The starting design is a nanobody of 117 residues, modelled against a PqqD family protein from Nocardioides.

Target sequence: MSWETGVIQRQPGVVEAPFDEVLVVLNEDLDYLGLDEVGQRIWEILDEPRTLDAVVGTLLDEYDVERADCERDVTAFLDALAEHKLVARA

Starting nanobody: QVQLVESGGGLVQAGDSLRLSCAASGRTLLIYSMGWFRQAPGKERERVASIDWIRLTLDYADSVKGRFTISRDNAKRTLYLQMNTLKPEDTAVYYCAATSMSGRTYWGQGTQVTVSS

Co-folded model of the target and the binder:
Amino acid sequence: MSWETGVIQRQPGVVEAPFDEVLVVLNEDLDYLGLDEVGQRIWEILDEPRTLDAVVGTLLDEYDVERADCERDVTAFLDALAEHKLVARA
Amino acid sequence: QVQLVESGGGLVQAGDSLRLSCAASGRTLLIYSMGWFRQAPGKERERVASIDWIRLTLDYADSVKGRFTISRDNAKRTLYLQMNTLKPEDTAVYYCAATSMSGRTYWGQGTQVTVSS
């Protein structure tokens, strides 16, 4: 899925459940992902709709990573969230 | 770049315990899985234990179940392997591995574990 256009937003009805150092996010069908520290930060950034550039830009300010690596990993992460019906492109 | 550095290997007697550590440093984004692999001389590298954040599962090779325990300290960005009741067949170079959401796997350089009878 291309995330370069539009905004990324959380699907409605997703619930959050802490489990040790992991945050579990589940949709209405109980499909889920576990989020570690960086995943939780991305999820937090998406508490409002964001463009991919905004998400990447925020992470580049907070983490010592190259833009290309960040874009690739964030894109793959968003694909996983969308596959589990946790986010969508609006 | 992600850098993984293993430590804690060494020479021990059968029945002893060892704890391996894997410190992750550098650019670490969106790792969804980490694990321990080992390679004995003349053999292929095999998975020993892994943690999967997506499925929230721990997985162990049959040969180590009940003896080895994988764990992670997220605050220290460190993966551990507690190896109890070591046997000579556990002798190998042990590698830490991490897999990013994009499918890229990062490997440490390995730490030698030698178990003498």
């Amino acid at each position: 899925m291309s995330w370069e256009t539009g905004v990324i937003q959380r699907q409605p009805g997703v619930v959050e459940a802490p489990f040790d150092e992991v945050l579990v996010v589940l949709n209405e069908d109980l499909d889920y992902l576990g989020l570690d520290e960086v995943g939780q930060r991305i999820w937090e950034i998406l508490d409002e709709p964001r463009t991919l550039d905004a998400v990447v830009g925020t992470l580049l300010d907070e983490y010592d990573v190259e833009r290309a690596d960040c874009e690739r990993d964030v894109t793959a992460f968003l694909d996983a969230l969308a596959e589990h019906k946790l986010v969508a492109r609006a | 770049q992600v850098q993984l550095v293993e430590s804690g290997g060494g020479l021990v007697q059968a029945g002893d315990s060892l704890r391996l550590s894997c410190a992750a440093s550098g650019r670490t984004l969106l790792i969804y899985s980490m694990g321990w692999f080992r390679q004995a001389p003349g053999k292929e590298r095999e998975r020993v234990a892994s943690i999967d954040w997506i499925r929230l599962t721990l997985d162990y090779a049959d040969s180590v179940k009940g003896r080895f325990t994988i764990s992670r300290d997220n605050a220290k960005r460190t993966l551990y392997l507690q190896m109890n009741t070591l046997k000579p067949e556990d002798t190998a170079v042990y590698y830490c591995a991490a897999t990013s959401m994009s499918g890229r796997t990062y490997w440490g350089q390995g730490t030698q574990v030698t178990v003498s009878s």

Residues are numbered sequentially along each chain, not by an antibody scheme. All structures and changes in binding described here come from computation, not experiment.

The nanobody's CDR1 lies against the target's helices, with L29 near target V38, Y63, V65 and C70, and L30 among V38, I42, D73 and F77. In CDR2, I54 and L56 rest along the target strand from Y32 to G34. In CDR3, M101 covers target A76 and F77, while S102 hydrogen-bonds to target D73. The nanobody's framework R72 forms a salt bridge with target D36. Each variant makes one swap in the nanobody and is compared with the parent sequence, the best design up to that point.

## Variant 1: W53V

W53V, in CDR2, is predicted to bind more tightly. The tryptophan only grazes target V22, G34 and D36, and valine keeps just a light touch on G34. Nearby, nanobody L56 trades its contact with target Y32 for one with V22. Removing a bulky ring that contributes little may let the loop settle better. V53 enters the parent sequence.

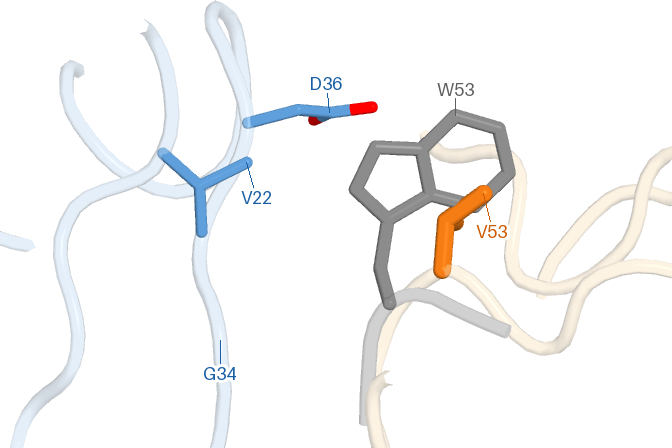
W53V beside target V22, G34 and D36, with the old side chain in gray, the new one in orange and target residues in blue. Each close-up shows one of several predicted models, with close polar atoms joined by dashes; the text follows the consensus of the predictions, so the two can differ.

## Variant 2: I54L

For I54L, also in CDR2, the predicted effect is strongly negative. Isoleucine leans against target L33 and makes a backbone-to-backbone hydrogen bond with G34. The leucine variant has no reliable binding pose, and the old contacts do not explain why so conservative a swap costs so much. I54 stays.

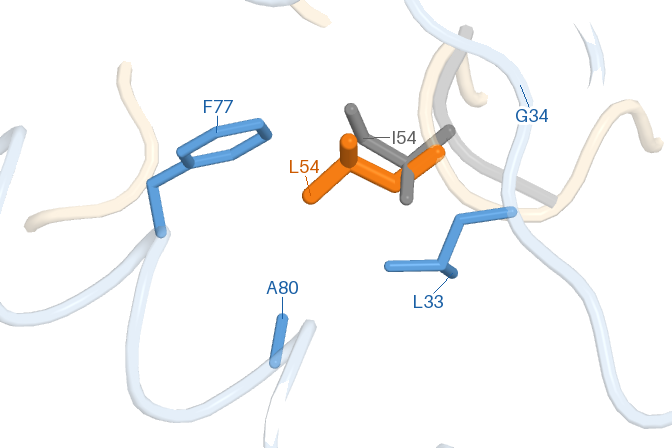
I54L laid onto the earlier design's pose, near target L33, G34, F77 and A80.

## Variant 3: L30V

With L30V in CDR1, the nanobody is predicted to bind more weakly. Leucine reaches into a largely hydrophobic pocket between helices, lined by target V38, I42, D73, V74 and F77. With valine, the placement of the nanobody becomes uncertain. Valine is still nonpolar but probably too short to fill the space, and L30 is retained.

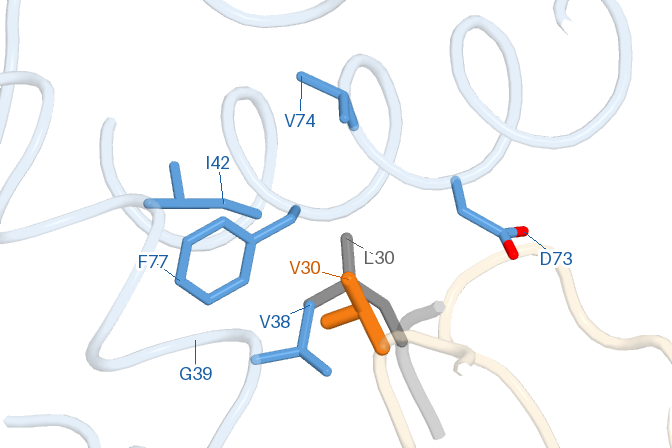
L30V among target V38, I42, D73, V74 and F77.

## Variant 4: L29P

L29P has a large negative predicted effect. This CDR1 leucine nestles against target V38, L59, Y63, V65, C70 and D73, whereas the proline variant finds no dependable pose. Proline has less reach and restricts the backbone, so it may both uncover this patch and distort the loop. The swap is dropped.

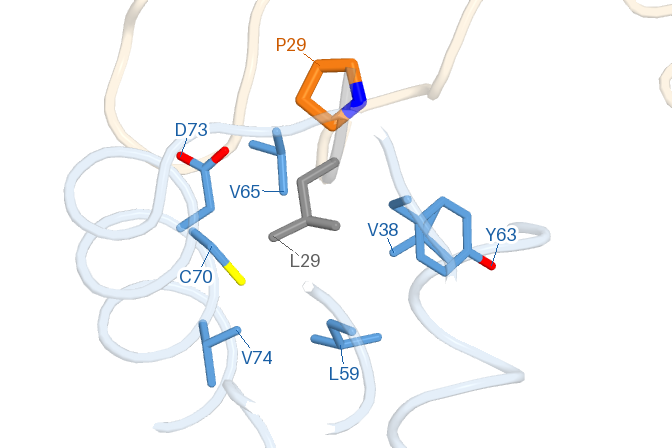
L29P near target V38, L59, Y63, V65 and C70.

## Variant 5: T28I

T28I, in CDR1, is predicted to bind much more tightly. Neither threonine nor isoleucine holds a steady contact with the target. Elsewhere, nanobody R27 gains contact with target V65, and nanobody R104 comes near target R72, a pairing of like charges. These shifts hardly explain so large a gain, though an indirect effect on the loop's shape is possible. I28 joins V53 in the parent sequence.

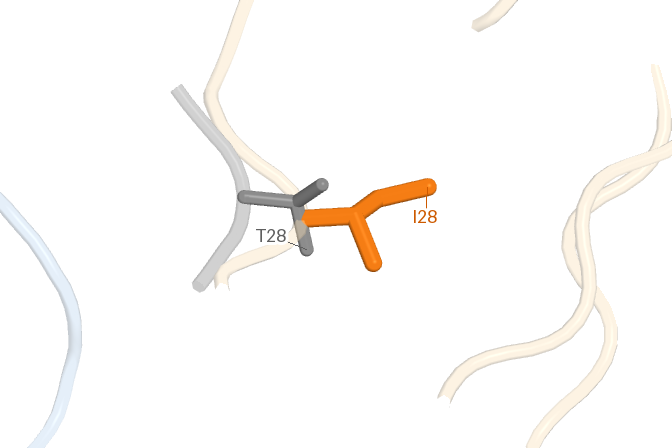
T28I, with no target residue close enough to be drawn.

## Variant 6: S100T

S100T, in CDR3, leaves predicted binding about the same. Both side chains offer a hydroxyl that hydrogen-bonds to target D73, and nanobody S102 picks up some extra contact with that aspartate. The added methyl group seems to be tolerated without being useful, so the parent keeps S100.

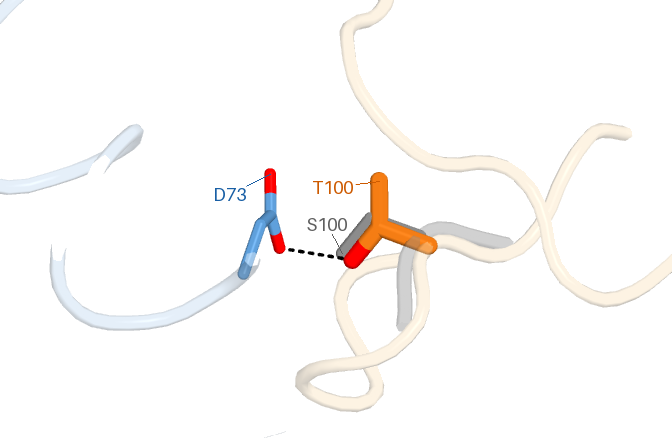
S100T beside target D73.

## Variant 7: L30H

The predicted effect of L30H is sharply negative. Leucine's fit against target V38, I42, V74 and F77 gives way to an uncertain pose. Histidine's flat, polar ring is likely a poor match for these nonpolar side chains, and the parent is unchanged.

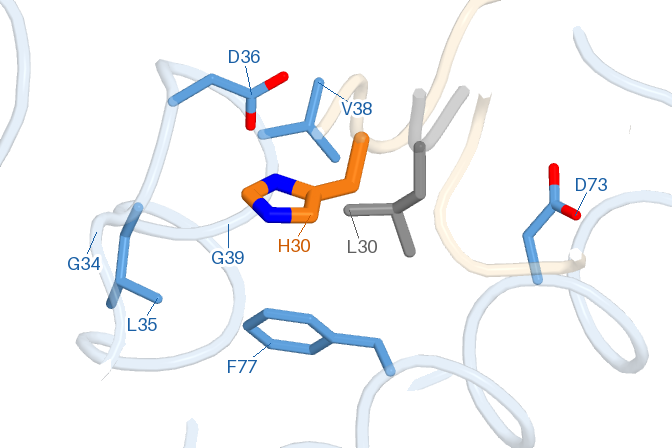
L30H near target G34, D36, V38, D73 and F77.

## Variant 8: L30Y

L30Y is predicted to bind far more weakly. No trustworthy pose emerges to replace leucine's contacts between the target helices. Tyrosine has plenty of nonpolar surface, but its long, rigid, hydroxyl-tipped ring probably does not fit the pocket. Leucine remains.

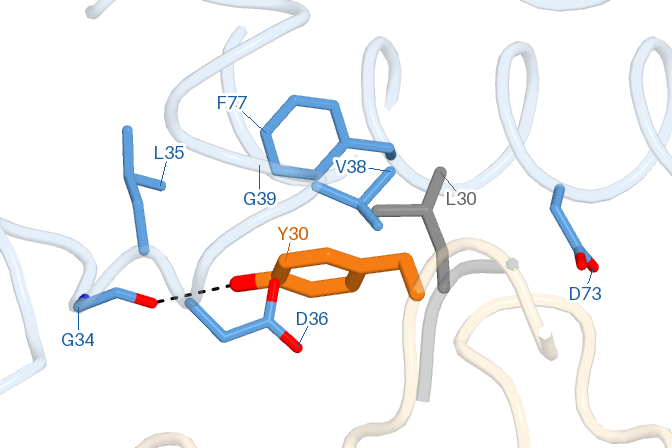
L30Y near target G34, D36, V38, D73 and F77.

## Variant 9: S102E

S102E, in CDR3, greatly weakens predicted binding. Serine sits against target R72 and hydrogen-bonds to target D73 through both its backbone and its side chain. The glutamate variant cannot be placed reliably. Although it could in principle pair with the arginine, the longer side chain may not fit so close to the helix. S102 is kept.

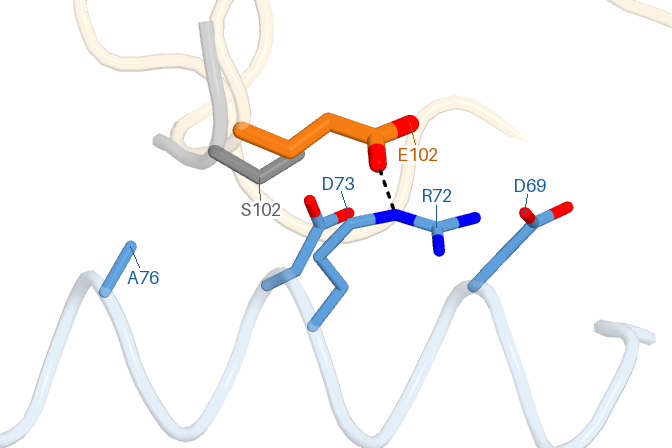
S102E near target D69, R72, D73 and A76.

## Variant 10: L30K

For L30K, the predicted effect is heavily negative. The leucine contacts with target V38, I42, D73, V74 and F77 have no reliably modelled replacement. Burying a charge is costly, and the nearby target D73 apparently does not compensate. The swap is not taken up.

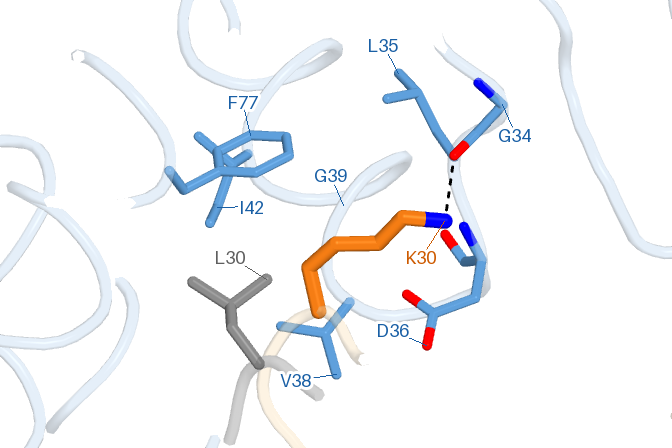
L30K near target D36, V38, I42 and F77.

## Variant 11: I54L

I54L, now on a parent carrying I28, is predicted to bind more tightly. Leucine preserves the contact with target L33 and the backbone hydrogen bond to G34, while nanobody M101 gains contact with target D73. The same swap fared very poorly in variant 2, and only T28I separates the two parents. Its effect may depend on the rest of the design, or the reversal may reflect uncertainty in the prediction. L54 is carried forward with I28 and V53.

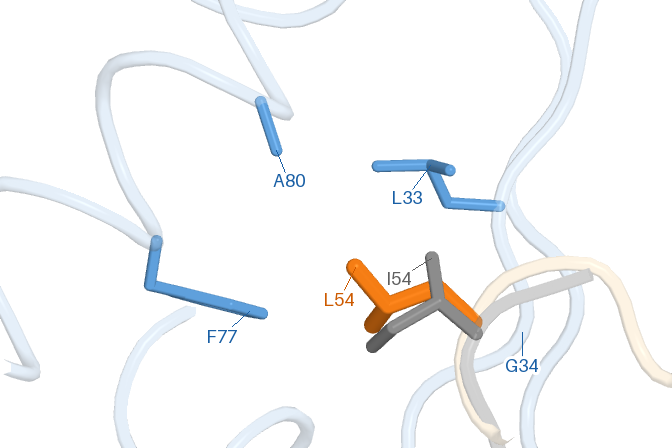
I54L near target L33, G34, F77 and A80.

## Variant 12: L30H

On the parent containing L54, L30H is again predicted to bind much more weakly. Leucine still occupies the pocket around target V38, I42 and F77, and histidine still leaves the pose unresolved. The mismatch appears to persist despite the change in CDR2, so L30 stays.

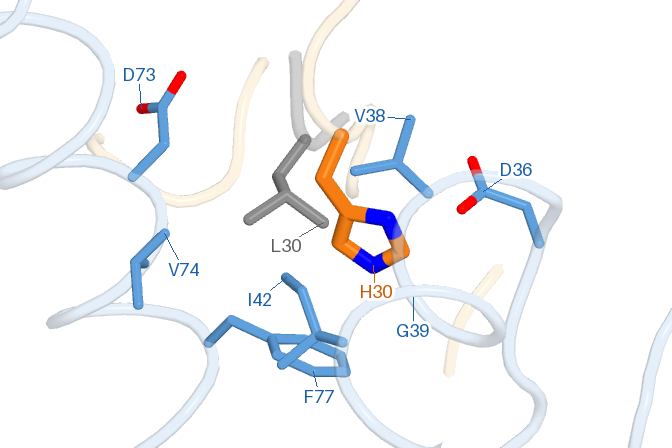
L30H among target V38, I42, D73, V74 and F77.

## Variant 13: R55W

R55W, in CDR2, has a negative predicted effect. Arginine forms a salt bridge with target D31, lies against Y32, and hydrogen-bonds to H84 and the Y32 backbone. Tryptophan keeps the bond from its own backbone to Y32 and rests on H84, but loses the side chain's polar links. Nanobody V53 gains contact with target D36, while M101 loses target D73. Nonpolar bulk seems a poor trade for that network, and R55 is retained.

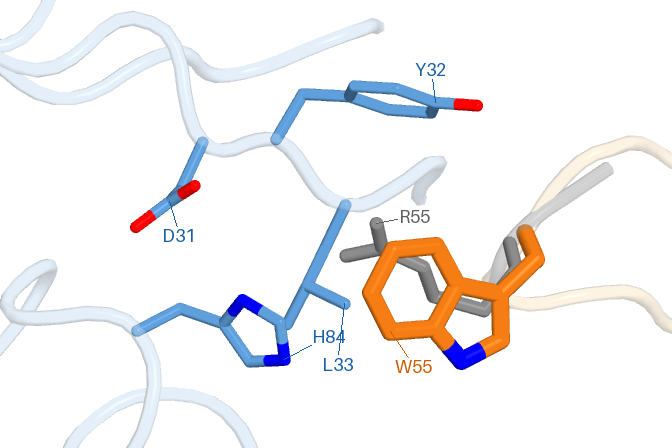
R55W near target D31, Y32, L33 and H84.

## Variant 14: S100P

Weaker binding is predicted for S100P. Serine's hydrogen bond to target D73 disappears, and proline only brushes that residue. Since threonine kept the bond and made little difference, the missing hydroxyl is a likely cause, though proline may also strain CDR3. The parent keeps serine.

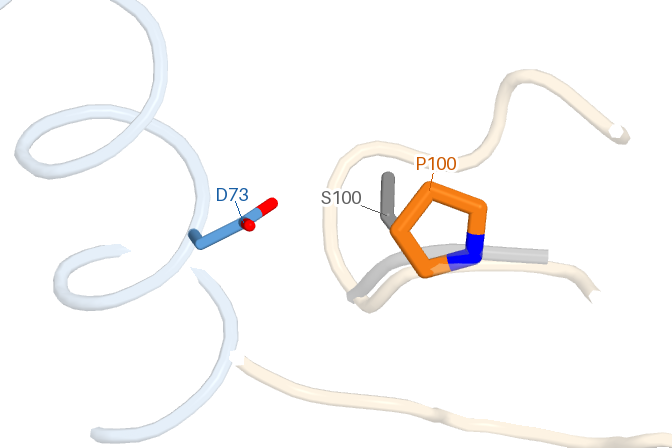
S100P beside target D73.

## Variant 15: L54S

The L54S variant is predicted to bind more weakly. The backbone hydrogen bond to target G34 survives, but serine gives up the contact with L33. Nanobody L56 also loses target G34, and M101 loses target D73. Backbone pairing apparently works best with a sizeable nonpolar side chain beside it. L54 remains.

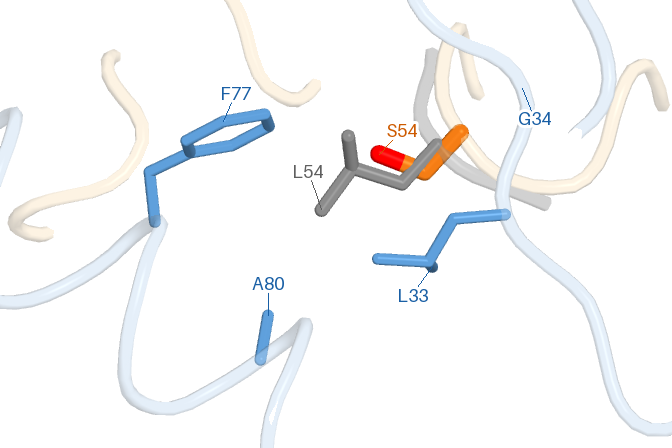
L54S near target L33, G34, F77 and A80.

## Variant 16: S102W

With S102W, the predicted effect is severely negative. Serine's close fit with target R72 and D73 is replaced by no convincing pose. Tryptophan is probably too large for this spot and lacks the hydroxyl that bonds to the aspartate. The swap is set aside.

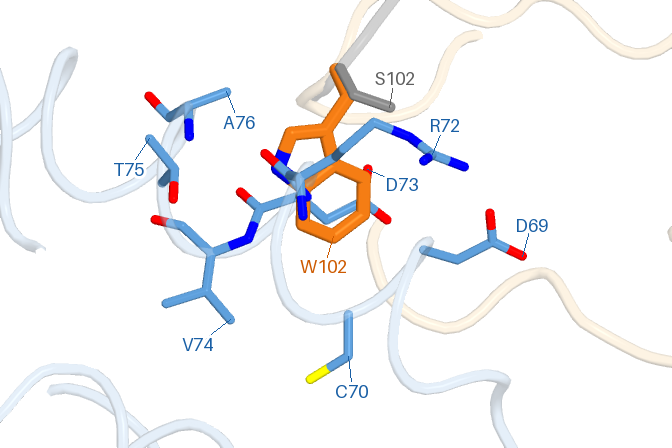
S102W laid onto the earlier design's pose, near target D69, R72, D73 and A76.

## Variant 17: S102D

S102D makes essentially no difference to predicted binding. Aspartate stays against target R72, adds a salt bridge to it, and keeps the backbone hydrogen bond to target D73. However, serine's side-chain bond to D73 becomes a close approach of like charges, and gain and loss may cancel. Because aspartate is tolerated, the trouble with glutamate more likely lies in length than in charge alone. S102 stays.

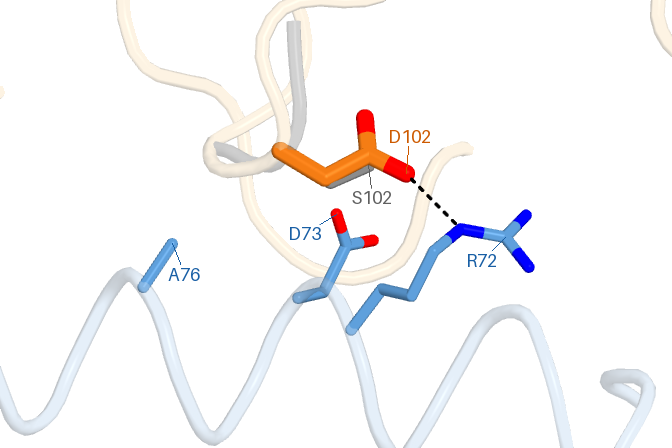
S102D near target R72, D73 and A76.

## What the target wants

The best design overall is variant 11, which carries T28I, W53V and I54L. It is predicted to bind much more tightly than the starting nanobody, with a confidently modelled interface.

Final nanobody: QVQLVESGGGLVQAGDSLRLSCAASGRILLIYSMGWFRQAPGKERERVASIDVLRLTLDYADSVKGRFTISRDNAKRTLYLQMNTLKPEDTAVYYCAATSMSGRTYWGQGTQVTVSS

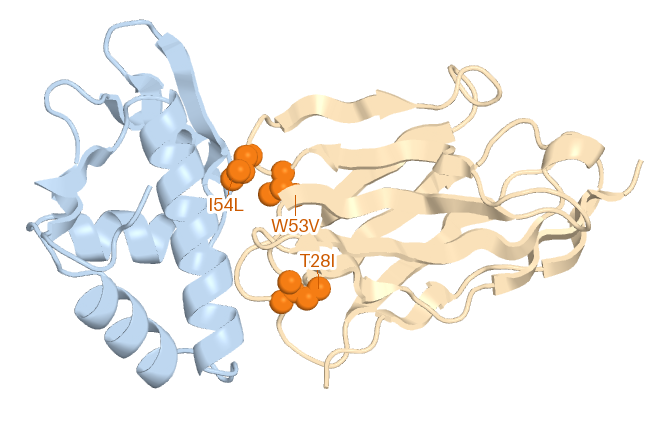
The final complex, with the target in pale blue, the nanobody in pale orange and side chains that differ from the start as orange spheres.

The predictions favor leucines at nanobody positions 29 and 30, covering the target's hydrophobic surface around V38, I42, Y63, V65 and F77. Position 30 is especially selective, with valine, histidine, tyrosine and lysine all faring worse. Isoleucine is preferred to threonine at 28, although it makes no steady contact.

Along the target strand, they favor valine over tryptophan at nanobody position 53, arginine at 55 to engage target D31, Y32 and H84, and a nonpolar side chain at 54 against target L33. Leucine's advantage over isoleucine there holds only in the parent carrying I28.

In CDR3, the predictions favor a small hydroxyl-bearing residue at 100 and a short polar one at 102, facing target D73 and R72. Nanobody M101 on target A76 and F77, and the salt bridge from nanobody R72 to target D36, persist from the start but are not tested by any swap. The changes they argue against are proline at 29 or 100, long or bulky side chains at 102, loss of the polar network at 55, and the replacements tried for L30.